# Nanobody mutations against a bacterial DUF4258 domain-containing protein

Target sequence: MRIIYTRHFCEQLEERKRNSPVPLTIELIEDTIKNPDLVMQDPKYSKREWRIKKVAGRCFKVIVEDMGKEIVAITLMFDRTLRRKGLCR

Starting nanobody, numbered sequentially along the chain: EVQLVESGGGLVQAGGSLRLSCVASGITLSGGNHAWYRQPPGNERDWVATITSKGTYYADSVKGRFTVSRDNAKNTLYLQMNSLEPEDTATYYCWDFNRDIWGQGTLVTVSS

A model of the two together, with the target as the first chain:
Amino acid sequence: MRIIYTRHFCEQLEERKRNSPVPLTIELIEDTIKNPDLVMQDPKYSKREWRIKKVAGRCFKVIVEDMGKEIVAITLMFDRTLRRKGLCR
Amino acid sequence: EVQLVESGGGLVQAGGSLRLSCVASGITLSGGNHAWYRQPPGNERDWVATITSKGTYYADSVKGRFTVSRDNAKNTLYLQMNSLEPEDTATYYCWDFNRDIWGQGTLVTVSS
């Protein structure tokens, strides 16, 4: 399985590193994509899904499109709504 | 009108089993993100289990004992609860993530 990082993803990664509560390493990102703790269907985009990893009580989310042999990483964030709902405790 | 209606709660002895049901109307459960939560007496609502189009996921406290499933033909979400413990006593709610809608809850009491 190959992971493709878009220009948008790389820009978002750089932006989020400035105020991240934890280090945003390639190791964390790839672990989240390959071994998520929770996978949810994107409610708006049918080809997208949310890959979620529990990180220090927070929900680290990578939005991807899974193309089978390839996964396209679209963006990343710490999801506050999922955290508030207790899914990452 | 969108409604979620839980049922199947009751009194059960420790070690017993119950199956909870959540019947949806006004929405289709198939392919969606849905969860069970529980609220123990005097406590906050806790996440129990989630079912999505990609799989099922469980809180550590119930893993191996509880199973969430969905019957798309009946538009119904289930929670099979085995090896029940007194700590599982709570009001159980089903939840639709996309619309942030809850059912009214069903009470489960586990006696020692």

All structures and effects described here were predicted by a structural model and have not been verified by experiment.

## F97->R

Predicted binding to the target under F97->R was severely impaired. In the starting design, F97 in the binder's CDR3 rested against the target's M40, W50 and L82. With arginine there, the model could not place the binder reliably. This largely nonpolar patch probably suited an aromatic ring and offered little to compensate a partly buried charge. F97 was kept.

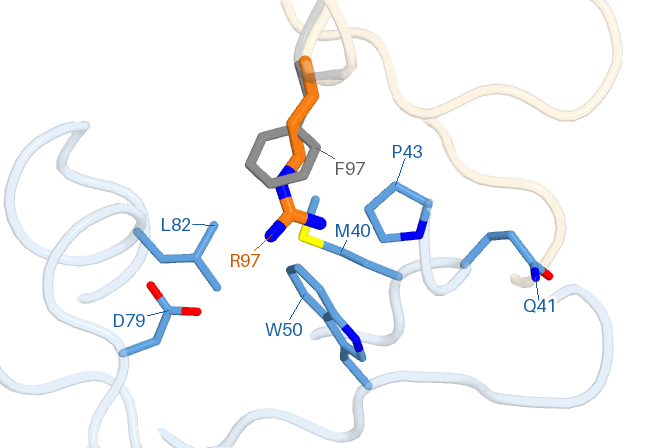
F97->R overlaid on the earlier pose near target M40, W50 and L82, with the old side chain gray, the new one orange and target residues blue. Throughout, dashed lines are the polar contacts of just the one model drawn; the text goes by what most predictions agree on, which may be fewer bonds.

## T52->N

Relative to the starting design, T52->N was predicted to bind better. T52 in CDR2 had hydrogen-bonded to the backbone of target V39 and leaned on M40. Asparagine kept the bond but gave up the M40 contact.

Elsewhere, the binder's framework gained backbone hydrogen bonds from R45 to target R89 and from W47 to target G86, and W47 met target L38. Binder Y37 and Y57 lost their bonds to the target backbone, and F97 left target L82. The benefit may therefore have come from a small reseating of the whole binder. N52 was carried forward.

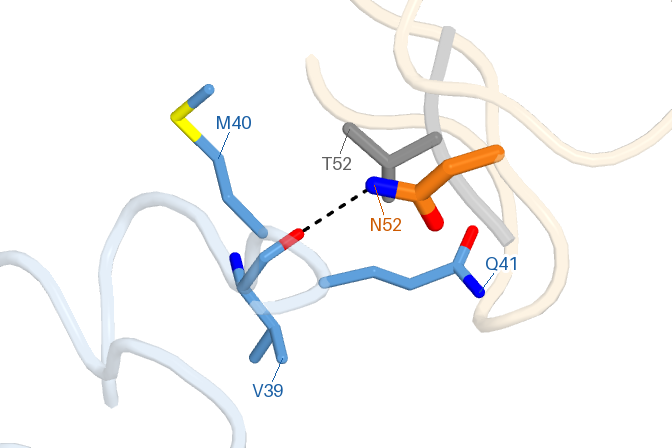
T52->N beside target V39, M40 and Q41.

## Y57->W/R99->N

Relative to the best design so far, Y57->W/R99->N made the modelled interaction stronger. At CDR2 position 57, tryptophan covered target L38 and V39, as tyrosine had. CDR3 position 99 had no lasting target contact as either residue. A larger ring may have covered the two aliphatic side chains more fully, but the contacts were unchanged and neither mutation could be credited alone. Both were carried forward.

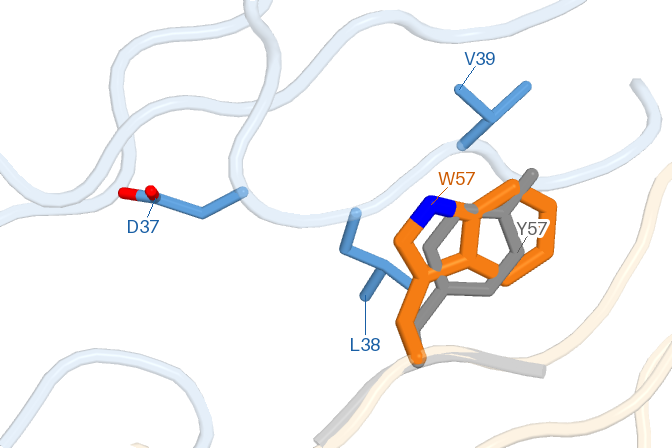
Y57->W beside target D37, L38 and V39.

## N98->G

From what the model said, N98->G likely had little or no effect on predicted binding. N98 in CDR3 only grazed target P43, and glycine made no persistent contact. The side chain apparently contributed little, but removing it brought no advantage, so N98 stayed.

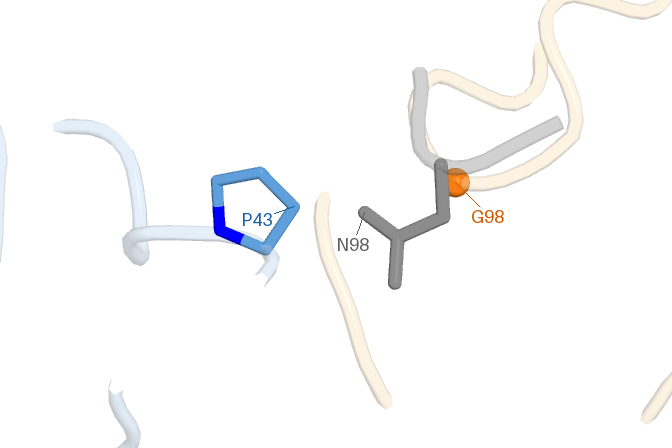
N98->G near target P43.

## N33->I/K54->Y

Predicted binding under N33->I/K54->Y was greatly impaired. N33 in CDR1 had lain against target M40 and Q41 and hydrogen-bonded to the Q41 backbone, while K54 in CDR2 had formed a salt bridge with target E49. The double mutant had no dependable placement. Isoleucine's side chain cannot hydrogen-bond and tyrosine carries no positive charge, so either loss could have been responsible. Neither mutation was kept.

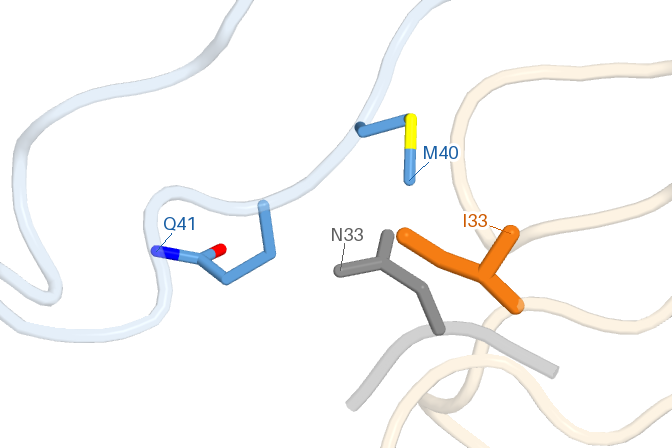
N33->I beside target M40 and Q41.

## W95->Y

Relative to the best design so far, W95->Y was expected to bind about the same. W95 in CDR3 had lain along target K85, and tyrosine kept that contact while adding a hydrogen bond. Binder Y37 regained its bond to the K85 backbone and F97 reached target L87, but Y37 and W47 lost their hold on target G86, and W47 left L38. These gains and losses may have cancelled out. W95 was retained.

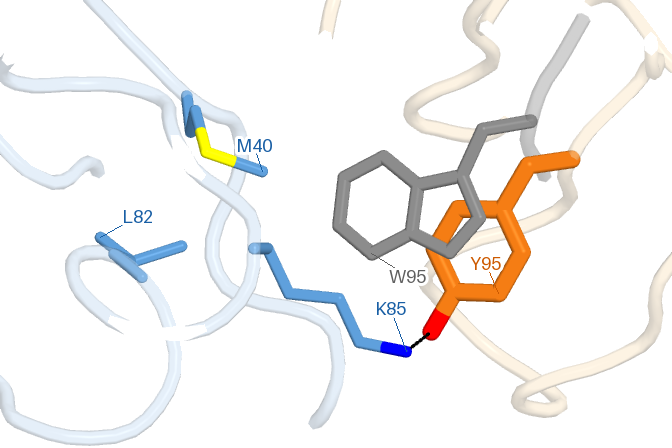
W95->Y among target M40, L82 and K85.

## W57->I

Relative to the best design so far, W57->I made the modelled interaction much weaker. W57 had covered target L38 and V39, whereas the isoleucine variant could not be positioned with confidence. Since both tyrosine and tryptophan had served here, hydrophobicity alone seemed insufficient: the site probably needed the reach and flat face of an aromatic ring. W57 stayed.

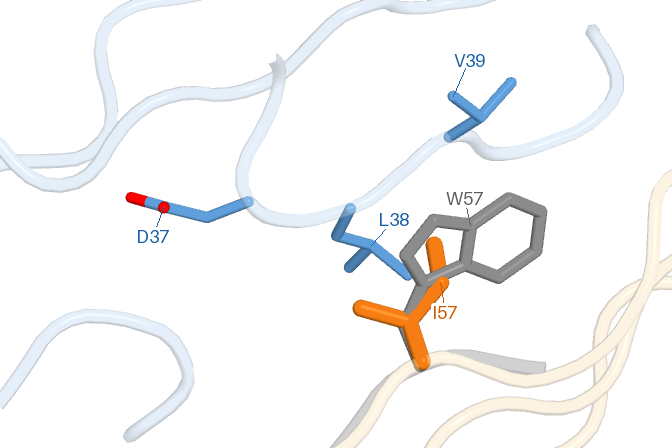
W57->I overlaid on the earlier pose near target D37, L38 and V39.

## S53->D

From what the model said, S53->D likely left predicted binding about unchanged. S53 in CDR2 had hydrogen-bonded to target Q41, which aspartate merely brushed. Binder Y37 again bonded to the target's K85 backbone and F97 returned to target L82, while the framework contacts with target G86 and L38 lapsed. The serine's hydrogen bond thus appeared dispensable. The mutation was not adopted.

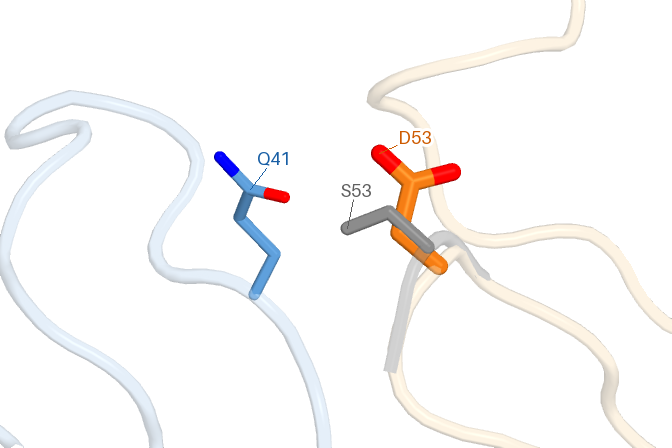
S53->D beside target Q41.

## W95->S

Predicted binding under W95->S was essentially preserved. Serine lost the contact that tryptophan had made with target K85. However, binder F97 picked up target K85 and L82, and N98 settled against target P43, although Y37 left target G86. With tryptophan, tyrosine and serine all faring alike, position 95 seemed tolerant, perhaps because its CDR3 neighbors could compensate. W95 remained.

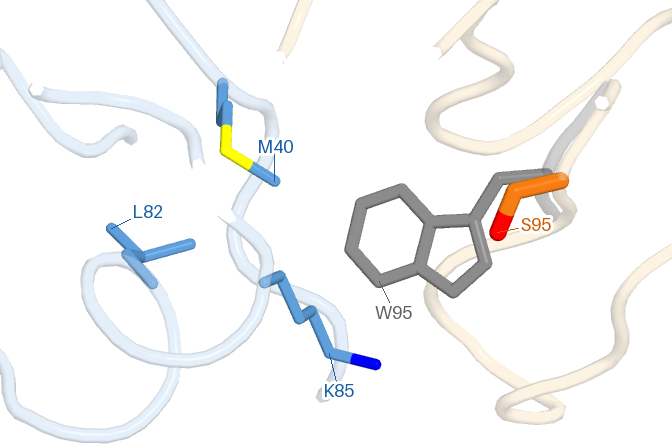
W95->S among target M40, L82 and K85.

## T50->W/N52->V

Relative to the best design so far, T50->W/N52->V was predicted to bind far worse. In CDR2, T50 had touched target L38, and N52 had rested on target Q41 while hydrogen-bonding to the V39 backbone. The model found no convincing arrangement for the double mutant. Valine lacked the polar group that threonine and asparagine had both offered, and tryptophan may have been too bulky at position 50, but the two effects could not be separated. Both mutations were dropped.

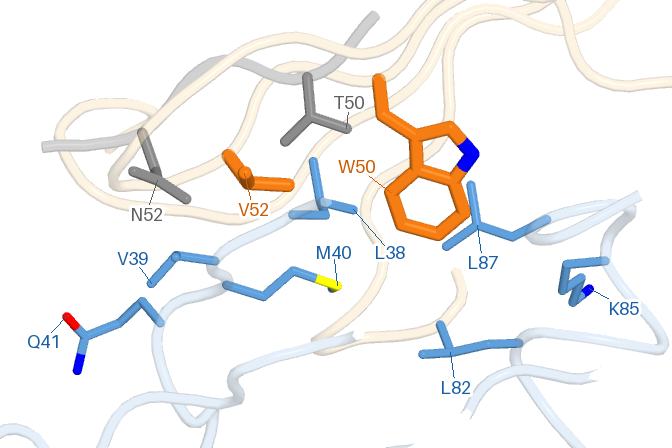
T50->W/N52->V near target L38, V39, M40 and Q41.

## W57->N/D100->Q

Relative to the best design so far, W57->N/D100->Q made the modelled interaction far weaker. The pair removed the ring over target L38 and V39, along with the charge that let D100 in CDR3 form a salt bridge with target K85. No reliable binding geometry emerged. Given the isoleucine result, losing the ring might have been enough, so the share of D100->Q remained unclear. Neither was kept.

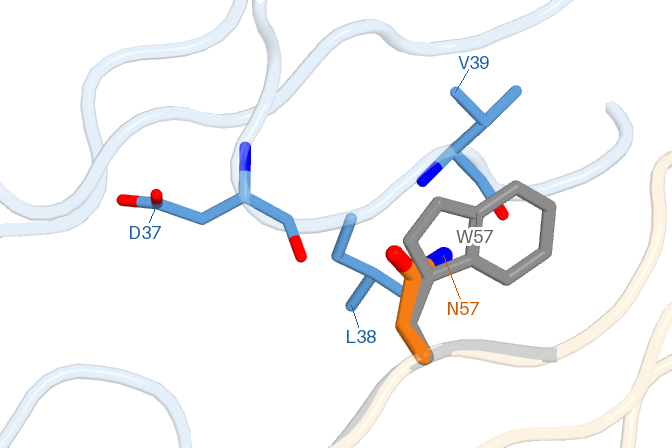
W57->N overlaid on the earlier pose near target D37, L38 and V39.

## N33->F/W57->R

From what the model said, N33->F/W57->R likely diminished binding sharply. Phenylalanine could not reproduce the hydrogen bond from N33 to the target's Q41 backbone, and arginine put a flexible, charged chain where W57 had covered target L38 and V39. The binder's position became uncertain. Either change was a plausible cause, and both were discarded.

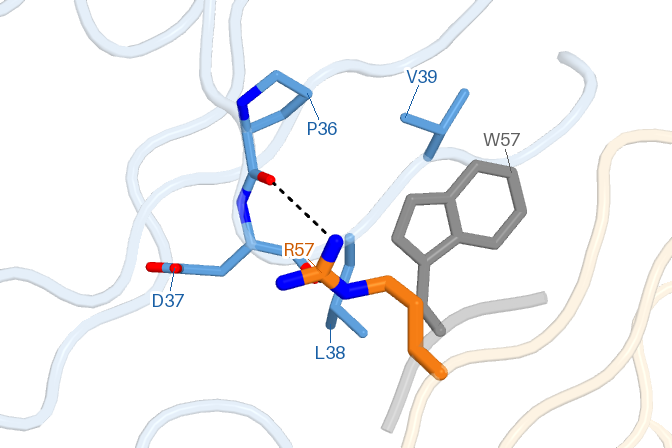
W57->R near target P36, D37, L38 and V39.

## N33->S

Predicted binding under N33->S was heavily impaired. Serine made only glancing contact with target M40 and Q41 and lost asparagine's hydrogen bond to the Q41 backbone. Farther away, binder Y37 and W47 lost their contacts with target G86, and W47 left L38. Those framework losses had also occurred in designs that held steady, which pointed to position 33 itself: serine, though polar, was probably too short. N33 stayed.

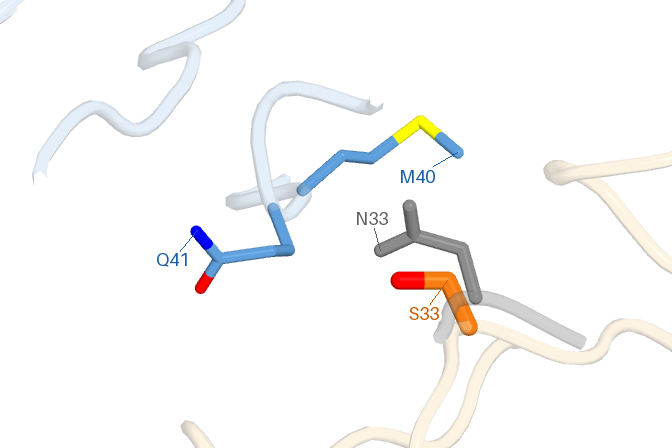
N33->S beside target M40 and Q41.

## N33->Q

Relative to the best design so far, N33->Q was predicted to bind better. Glutamine kept asparagine's contacts with target M40 and Q41, including the backbone hydrogen bond. Binder R45 gained a bond to the target's K85 backbone, while S53 lost its bond to Q41. One extra methylene may have let the amide reach its partner more comfortably, though the local contacts alone did not explain the gain. Q33 was carried forward.

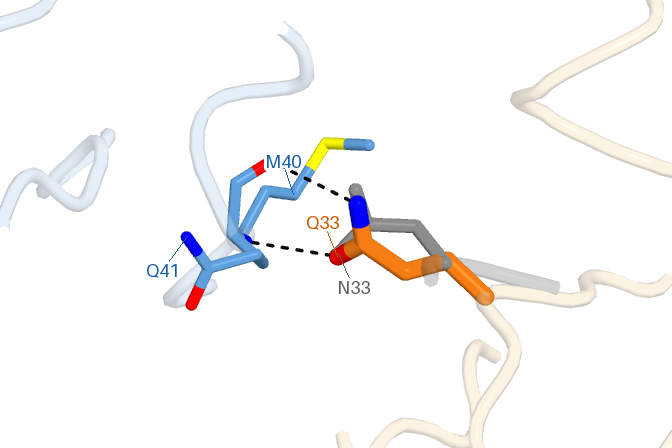
N33->Q beside target M40 and Q41.

## F97->R in the Q33 background

Relative to the best design so far, F97->R made the modelled interaction much weaker. F97 by now sat against target M40, P43 and W50, and arginine again left the binder without a trustworthy placement. The mutations accumulated elsewhere had apparently not made this nonpolar patch any more accepting of a charge. F97 was kept.

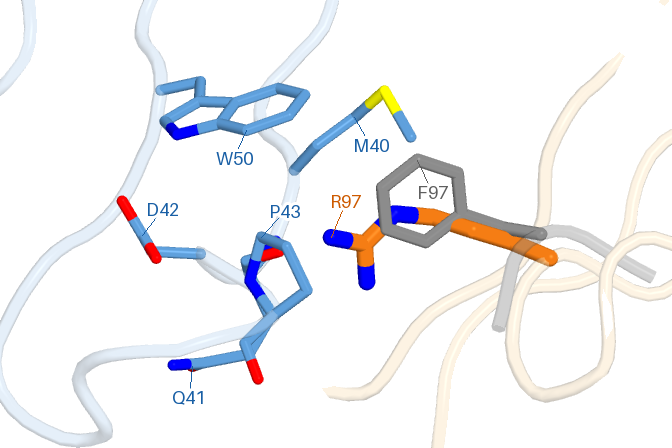
F97->R overlaid on the earlier pose near target M40, P43 and W50.

## D100->T

From what the model said, D100->T likely diminished binding greatly. D100 had formed a salt bridge with target K85, and with neutral threonine the complex could not be modelled confidently. This single mutation suggested that the charge pair was important, consistent with the earlier design containing Q100. D100 was retained.

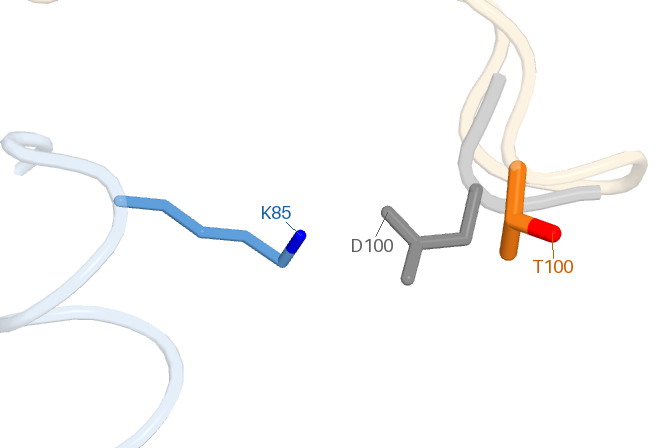
D100->T beside target K85.

## The resulting design and the target's preferences

The best design overall carried N33->Q/T52->N/Y57->W/R99->N and was predicted to bind far better than the starting nanobody, with a confidently modelled interface.

Final sequence: EVQLVESGGGLVQAGGSLRLSCVASGITLSGGQHAWYRQPPGNERDWVATINSKGTWYADSVKGRFTVSRDNAKNTLYLQMNSLEPEDTATYYCWDFNNDIWGQGTLVTVSS

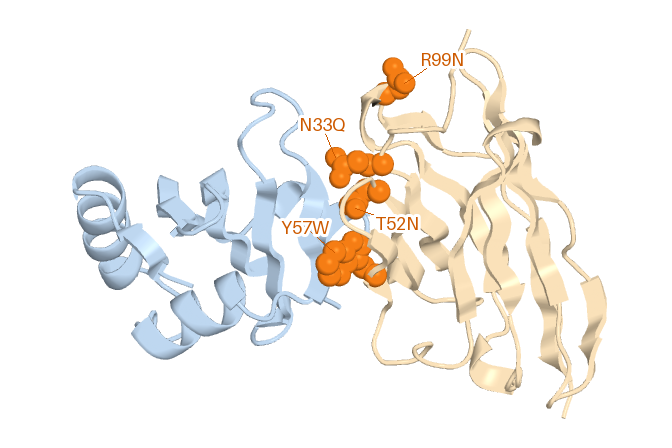
The final complex, with the target pale blue, the binder pale orange and the side chains that differ from the start as orange spheres.

Along the target strand from L38 to Q41, the predictions favored hydrogen bonds to the backbone flanked by aromatic rings. Binder position 33 did best with an amide that reached the Q41 backbone, glutamine ahead of asparagine. At position 52, asparagine was preferred to threonine, with both bonding to the V39 backbone. A large aromatic at 57 covered target L38 and V39, and phenylalanine at 97 occupied the patch formed by target M40, P43 and W50.

Around target K85, the predictions favored aspartate at binder position 100. Binder K54 paired with target E49, and the framework added salt bridges from E44 and D46 to target R89, plus contacts from Y37, R45, W47 and W102 along target K85 to R89. None of these supporting residues was tested alone. Binder positions 53, 95 and 98 tolerated the substitutions tried and seemed the freest to vary.

The predictions argued most clearly against arginine at binder position 97, isoleucine at 57, serine at 33 and threonine at 100. Hydrophobic residues at 33 or 52, asparagine or arginine at 57, tryptophan at 50, tyrosine at 54 and glutamine at 100 also warranted caution, although each was disfavored only as part of a double mutant.